Side-chain swaps in a minibinder against a bacterial histidine phosphatase family protein

The target is a bacterial protein of the histidine phosphatase superfamily (Branch 1), or possibly one domain of it.

Target sequence: MKKILFLFVFFCSVAIYAQETTTYYLIRHAEKNRSDSNNKDPYLNLKGLNRADNWAEVLSAVKFDMVYTTGYNRTKQTAMPTAELNKLPLLLYNPGKMYDAAFKNNTKGKNILVVGHSNTTPAFVNKILGEKKYENIDDSNNANLYIVTVTKETVTSVLIKVPFKG

The starting minibinder has 87 residues: MEKIIEEILKFLETQIKNADRFGPFILQSFKEAIEDFAKSGGNPEELEETREEIFEYLPKKSSPSFKKIYRELQKFLEEILKALKKQ

In silico complex, binder last:
Amino acid sequence: MKKILFLFVFFCSVAIYAQETTTYYLIRHAEKNRSDSNNKDPYLNLKGLNRADNWAEVLSAVKFDMVYTTGYNRTKQTAMPTAELNKLPLLLYNPGKMYDAAFKNNTKGKNILVVGHSNTTPAFVNKILGEKKYENIDDSNNANLYIVTVTKETVTSVLIKVPFKG
Amino acid sequence: MEKIIEEILKFLETQIKNADRFGPFILQSFKEAIEDFAKSGGNPEELEETREEIFEYLPKKSSPSFKKIYRELQKFLEEILKALKKQ
Repeated sequence: MKKILFLFVFFCSVAIYAQETTTYYLIRHAEKNRSDSNNKDPYLNLKGLNRADNWAEVLSAVKFDMVYTTGYNRTKQTAMPTAELNKLPLLLYNPGKMYDAAFKNNTKGKNILVVGHSNTTPAFVNKILGEKKYENIDDSNNANLYIVTVTKETVTSVLIKVPFKG
Repeated sequence: MEKIIEEILKFLETQIKNADRFGPFILQSFKEAIEDFAKSGGNPEELEETREEIFEYLPKKSSPSFKKIYRELQKFLEEILKALKKQ
């Protein structure tokens, strides 16, 4: 009897504590096709498709709960292999309303992939941090992984570069 | 050679219409790569690079229908390469 109650209290404590930690994984979209400057919503080029698959491999040890993209082909394609691996739909966020109260509430206590652009991805990270820590990503750089951990008491980030040959 | 390229593009357009949820995204990227090759005037070096990327980039995908599309695409690209070598 005492052992059953101890296991129940321990299980409840672990569940409550896990809900208090939110982890965001933020990346820019992979390499887009640049052959037509008039195309405002290009698809990924072939290198970009391969990088999108590589993101799913790199992140495969993470159990994602939600996957967010902007409404562009390139961000959707980048997120797609990870979303398929986790059996998740693609959710949209508005770059003009990054990290608002609804987003915070929907993502609390979860593991989230967020795919954006060279300007919006670092801006999203900075908004979660409450300070300007990161600059815009250089146009040629598709390798940055931002990991942001949010608890009741702290918000921390790390930037990892993930090299990709091709 | 232009006829073979036209057939590849028609094949991809048909597969894009018939593909399930995420299939069209991948096939659109292939279609754009072949269109870029056609705009280059059929440069053999660009075709070879595109073929190598397709053969090496898209490893074993899980869907049987997607594997069938890749095999047909490989056949068309090999036909173009053979036609270019005979010129």

The site spans helices and loops of the target, mixing nonpolar residues such as L46, L49 and M80 with polar ones such as N33, N50 and Q77 and the acidic D53 and E84. The binder meets it mainly with helices 2 and 3. All structures and binding outcomes here are computed predictions, not measurements. Each candidate is made from the working design, the best so far, and compared with it.

Is it true that F22K/E32L would leave binding to the target unaffected?

Prediction: No, modelled binding drops sharply. The binder's F22 lies against target M80, E84 and L90, while its E32 hydrogen-bonds to target N33 and rests on Y43. With both replaced, no reliable bound arrangement emerges, and the blame cannot be divided between the swaps.

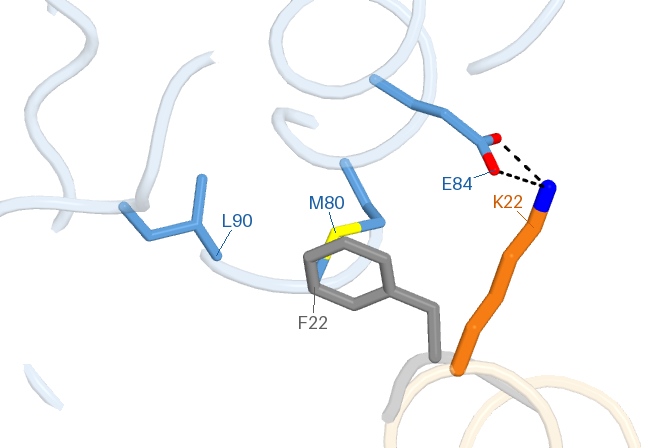
F22K beside target M80, E84 and L90, with the old side chain gray, the new one orange and target residues blue. Only one of the repeated predictions is pictured each time, with dashes for its possible hydrogen bonds; the text follows the consensus of the predictions, so the two can differ.

I need a binder at least as good as the working design. Does P59G clear that bar?

Prediction: Yes, it is expected to surpass it by far, and the swap is kept. Neither residue at this helix 3 position holds a steady contact, but binder E56 now reaches target N50. Proline distorts helices, so removing it may let this one settle against the target.

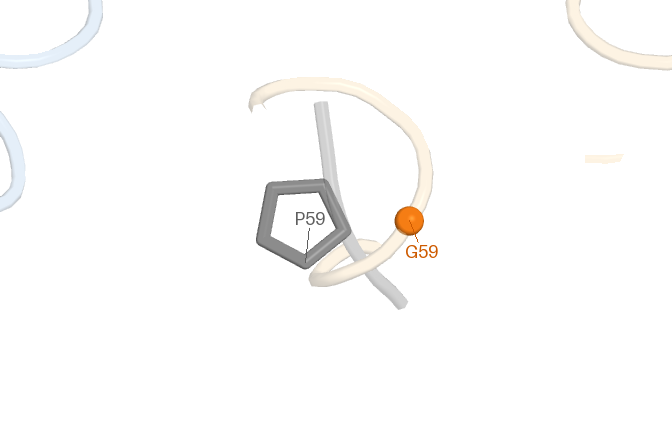
P59G, with no target residue near enough to draw.

What does E52R/E53Q do to affinity for the target?

Prediction: It raises computed affinity, and both swaps carry forward. In helix 3, R52 grazes target G166, where glutamate had no steady partner, and Q53 preserves the contact with target L46 and a backbone hydrogen bond to N50. Binder T50 gains contact with target L46, and binder Y57 a backbone hydrogen bond to target N50. Shedding negative charge may help, though neither swap is tested alone.

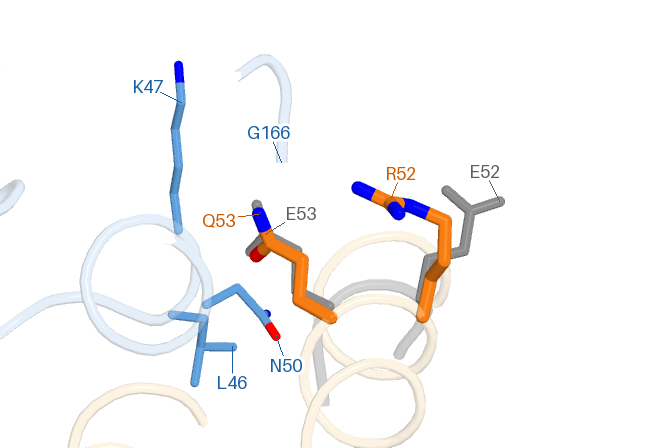
E52R/E53Q with target L46, K47, N50 and G166.

Would binding be unaffected by D36E/R52Q?

Prediction: No, predicted binding falls steeply. Binder D36 hydrogen-bonds to target N33 and S35, whereas the longer glutamate only leans on S35. Binder Q52 loses the light touch on target G166. The binder's E32 also lets go of target N33, and its Q53 and E56 lose links to target N50. Either swap could be responsible.

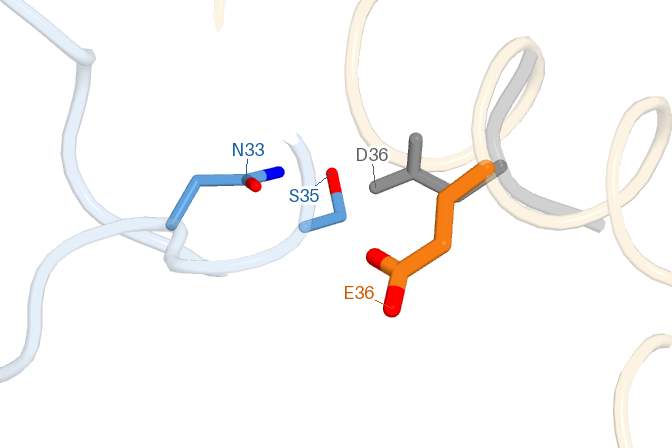
D36E with target N33 and S35.

Does S29A at least match the working design?

Prediction: No, it falls far short in the model. This helix 2 serine hydrogen-bonds to target Q77 and the backbone of L44 while touching L49. Alanine keeps only the L49 contact, and the missing hydroxyl probably leaves those polar target groups without a partner.

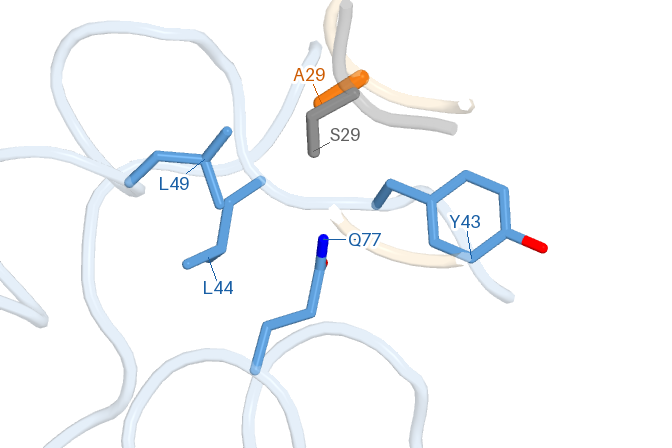
S29A with target Y43, L44, L49 and Q77.

How does D36N affect affinity?

Prediction: Expected affinity is essentially unchanged, and the working design keeps D36. Asparagine makes the same hydrogen bonds to target N33 and S35, suggesting that size and hydrogen bonding matter more here than negative charge.

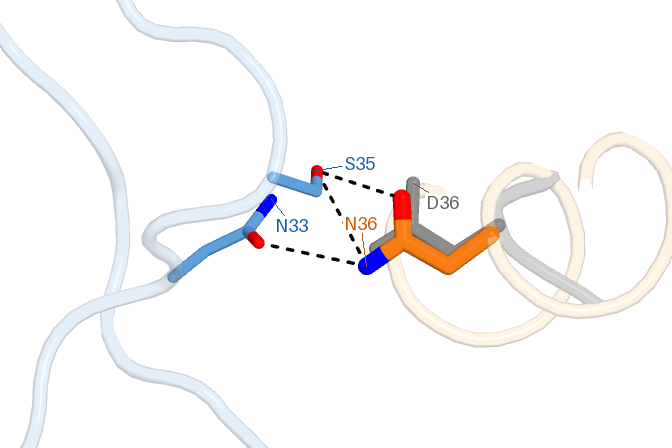
D36N with target N33 and S35.

Is it true that I26R/R52E would make no difference to binding?

Prediction: No, modelled binding is much weaker. In helix 2, I26 only brushes target L49 and Q77, while arginine lies against L49 and forms a salt bridge with target D53. However, restoring binder E52 removes the touch on target G166, and binder Q53, E56 and Y57 all lose links to target N50. A new salt bridge does not guarantee a better interface overall.

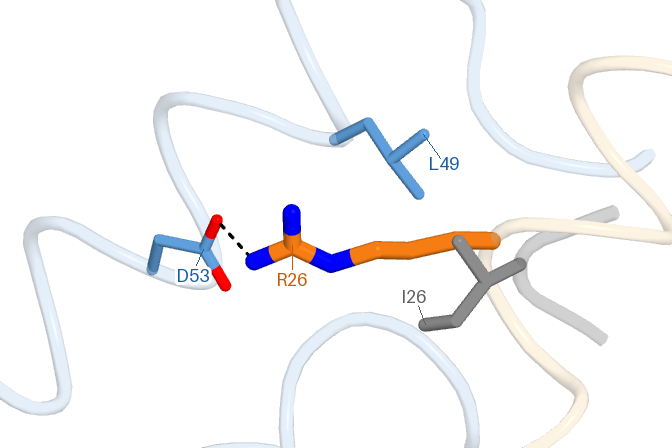
I26R with target L49 and D53.

If the working design sets the bar, does S29D clear it?

Prediction: No, it is predicted to miss by a wide margin. Serine's hydrogen bonds to target L44 and Q77 give way to a complex that cannot be modelled with confidence. A larger, charged group probably fits poorly in a spot suited to a hydroxyl.

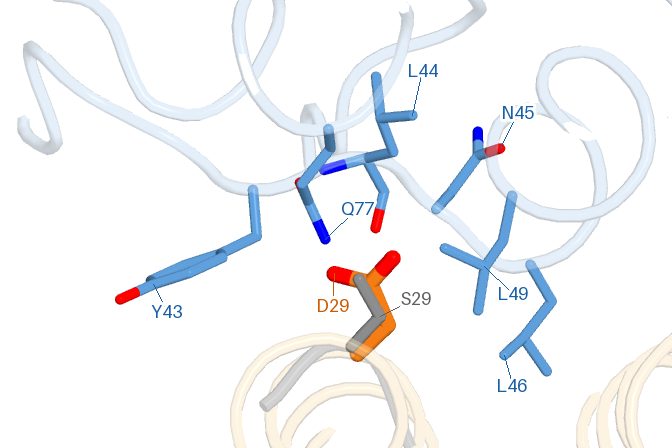
S29D laid onto the earlier design's pose, with target Y43, L44, N45, L46, L49 and Q77.

What happens to affinity with A33V?

Prediction: Computed affinity drops a long way. The helix 2 alanine sits against target L46, which the bulkier valine hardly reaches. Binder E32 gains contacts with target N33, N39 and Y43, but binder T50 loses target L46, and binder Q53 and E56 lose links to target N50. The branched side chain may shift how the helices sit.

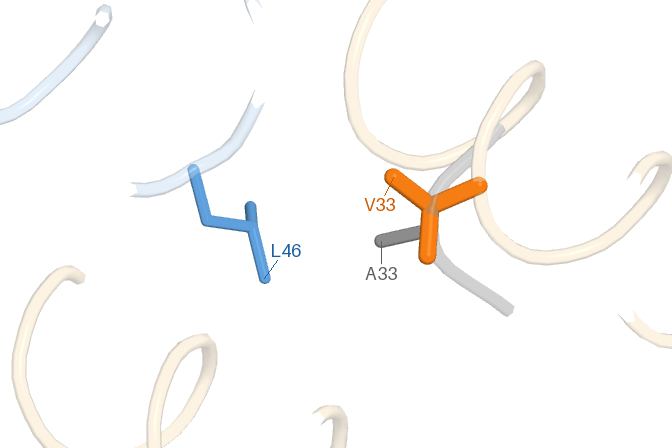
A33V with target L46.

Would F30S/A33G leave binding as it is?

Prediction: No, expected binding is far weaker, with no dependable placement of the binder. Its F30 covers target L46 and L49, and its A33 also meets target L46. The swaps strip away that nonpolar surface and may loosen helix 2, though their effects cannot be separated.

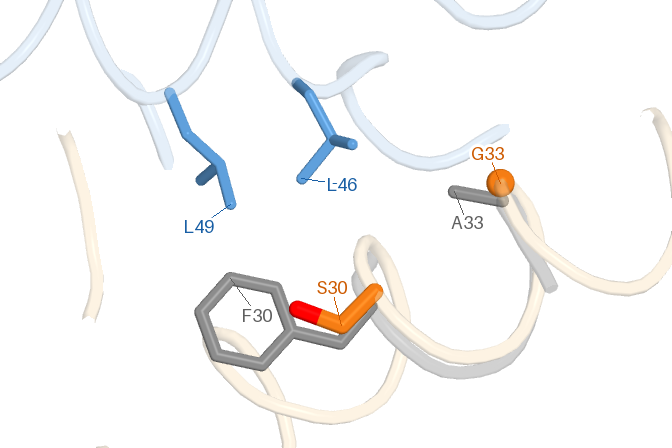
F30S/A33G with target L46 and L49.

Is R21L at least as good as the working design?

Prediction: No, it is modelled as much worse. R21, in a binder loop, lightly touches target E84 and L88, while leucine finds no lasting contact. Binder F22 also loses target L90, and binder F25 loses target K76. The arginine may help position its neighbors, perhaps through attraction to target E84.

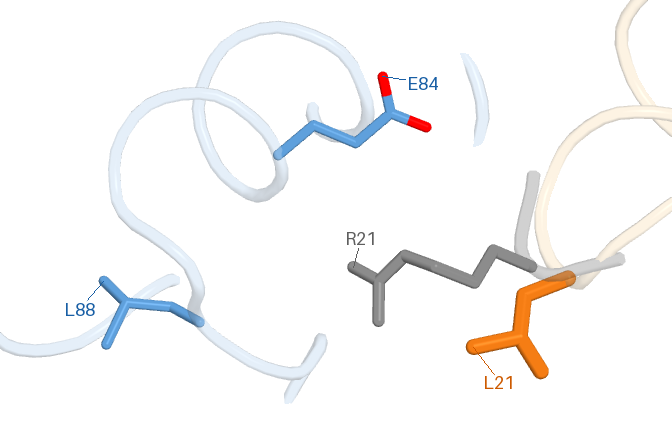
R21L with target E84 and L88.

What does E56Q do to affinity?

Prediction: It raises predicted affinity, and the swap joins the working design. Both side chains rest on target N50 from helix 3, so the contacts do not explain the gain. One possibility is that a neutral amide is more comfortable near the target's acidic D53.

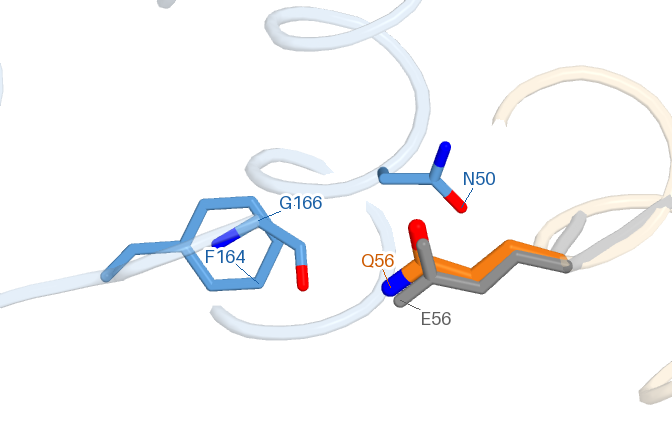
E56Q with target N50, F164 and G166.

Is it true that I54M would leave binding unaffected?

Prediction: Yes, computed binding is about the same, so I54 stays. Either side chain lies against target L46, suggesting some latitude in nonpolar shape. Binder Q53 adds a contact with target K47 and a hydrogen bond to N50, without evident benefit.

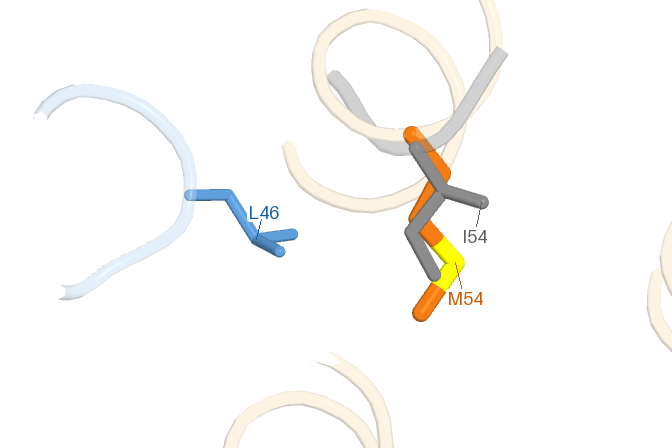
I54M with target L46.

Does F30Y meet the standard of the working design?

Prediction: No, its expected binding falls far below it. Tyrosine still covers target L46 and L49, but binder F22 loses target A83, and binder Y57 loses its backbone hydrogen bond to target N50. The added hydroxyl may be hard to accommodate in this nonpolar patch.

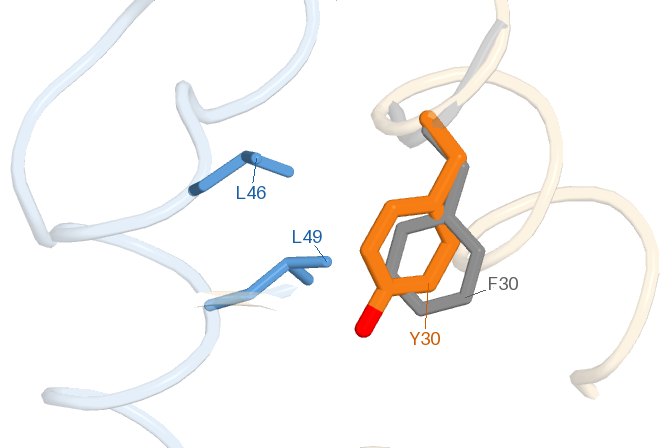
F30Y with target L46 and L49.

What does F22K alone do to affinity?

Prediction: It lowers modelled affinity. Phenylalanine spans target M80, A83, E84 and L90. Lysine keeps M80 and E84 and forms a salt bridge with the latter, but gives up the other two, and binder R21 loses a hydrogen bond to the backbone of target L88. The ring's broad coverage seems worth more than the charge pair.

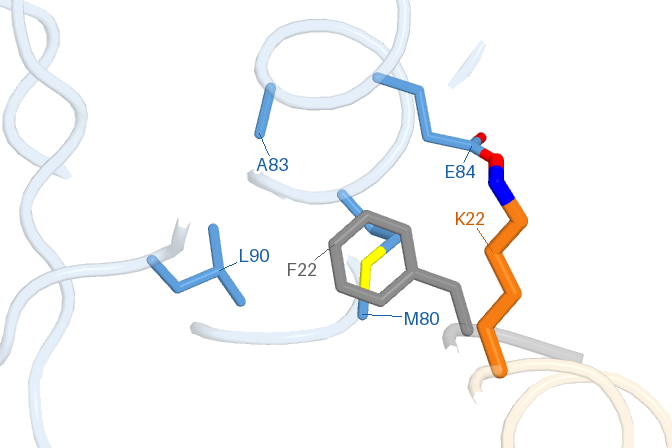
F22K with target M80, A83, E84 and L90.

Would binding stay the same with R52H?

Prediction: No, predicted binding drops. Histidine loses arginine's faint contact with target G166. Binder Q53 gains a hydrogen bond to target N50, but binder R21 and F22 lose links to target L88 and L90, respectively. This single swap suggests that arginine's reach or positive charge is useful here.

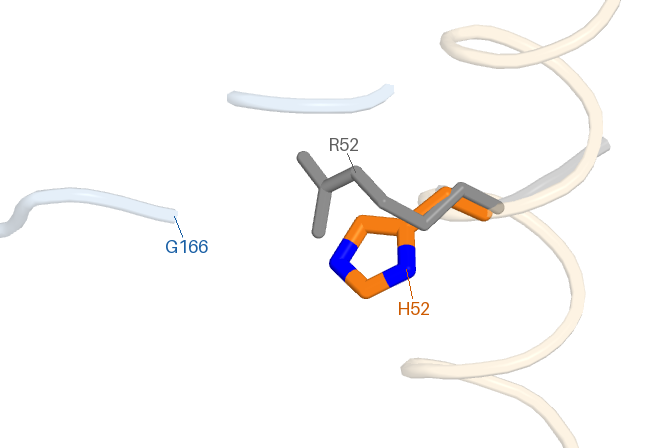
R52H with target G166.

I need to match the working design or better. Does Y57V/K61R qualify?

Prediction: Yes, it is expected to surpass it, and both swaps are kept. Binder V57 retains tyrosine's contact with target L49 and its backbone hydrogen bond to N50, but no longer touches target D53. In the following loop, R61 forms a salt bridge with D53, as lysine did. Valine may leave more room for that pairing, but neither swap can be credited alone.

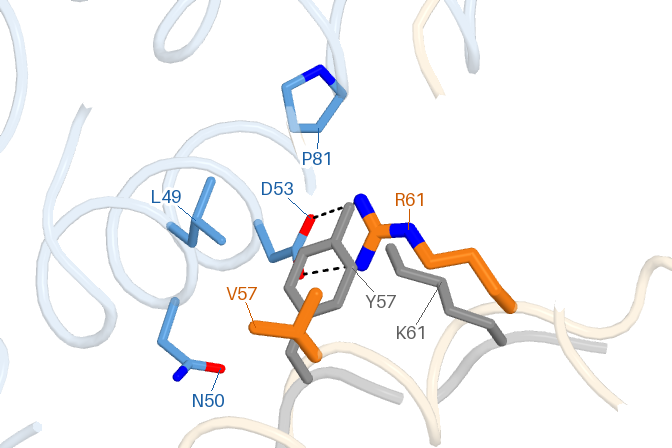
Y57V/K61R with target L49, N50, D53 and P81.

What effect does N18K have on affinity?

Prediction: Computed affinity is about unchanged, and the binder keeps N18. Neither side chain at this helix 1 position makes steady contact with the target, which probably explains the indifference.

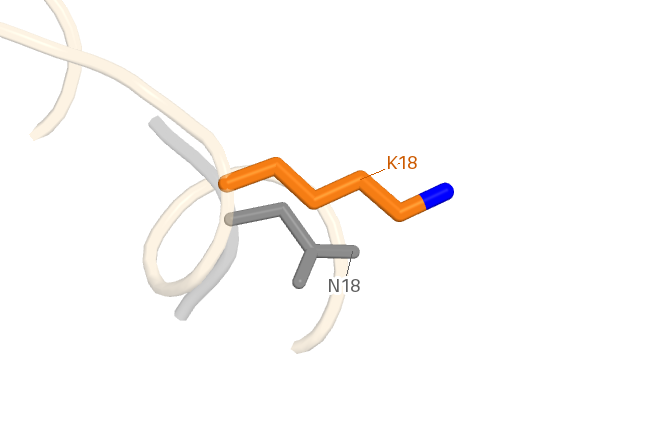
N18K, with no target residue near enough to draw.

The best design overall carries E52R/E53Q/E56Q/Y57V/P59G/K61R and is predicted to bind far better than the start, with a confidently modelled interface.

Final sequence: MEKIIEEILKFLETQIKNADRFGPFILQSFKEAIEDFAKSGGNPEELEETRRQIFQVLGKRSSPSFKKIYRELQKFLEEILKALKKQ

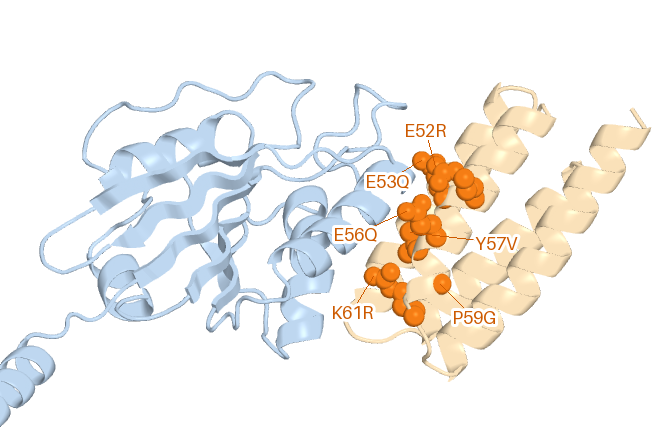
The final complex, with the target pale blue, the binder pale orange and side chains that differ from the start as orange spheres.

In binder helix 2, the predictions favor phenylalanine at 22 over target M80 and L90, phenylalanine at 30 over target L46 and L49, and a small alanine at 33. They also favor serine at 29 to bond with target L44 and Q77, and aspartate or asparagine at 36 for target N33 and S35. Binder F25, Q28 and E32 complete this face around target Y43, and arginine is preferred to leucine just before the helix, at 21.

Along helix 3, the predictions favor glycine over proline at 59, arginine at 52, glutamine at 56 beside target N50, and isoleucine or methionine at 54 against target L46. Binder Q53, V57 and R61 are supported only as parts of paired swaps. In the final model, the binder's K60 and R61 form salt bridges with target E57 and D53, respectively. The predictions argue against enlarging binder position 33, adding polarity at 30, removing the hydroxyl at 29, or trading existing contacts for a new salt bridge.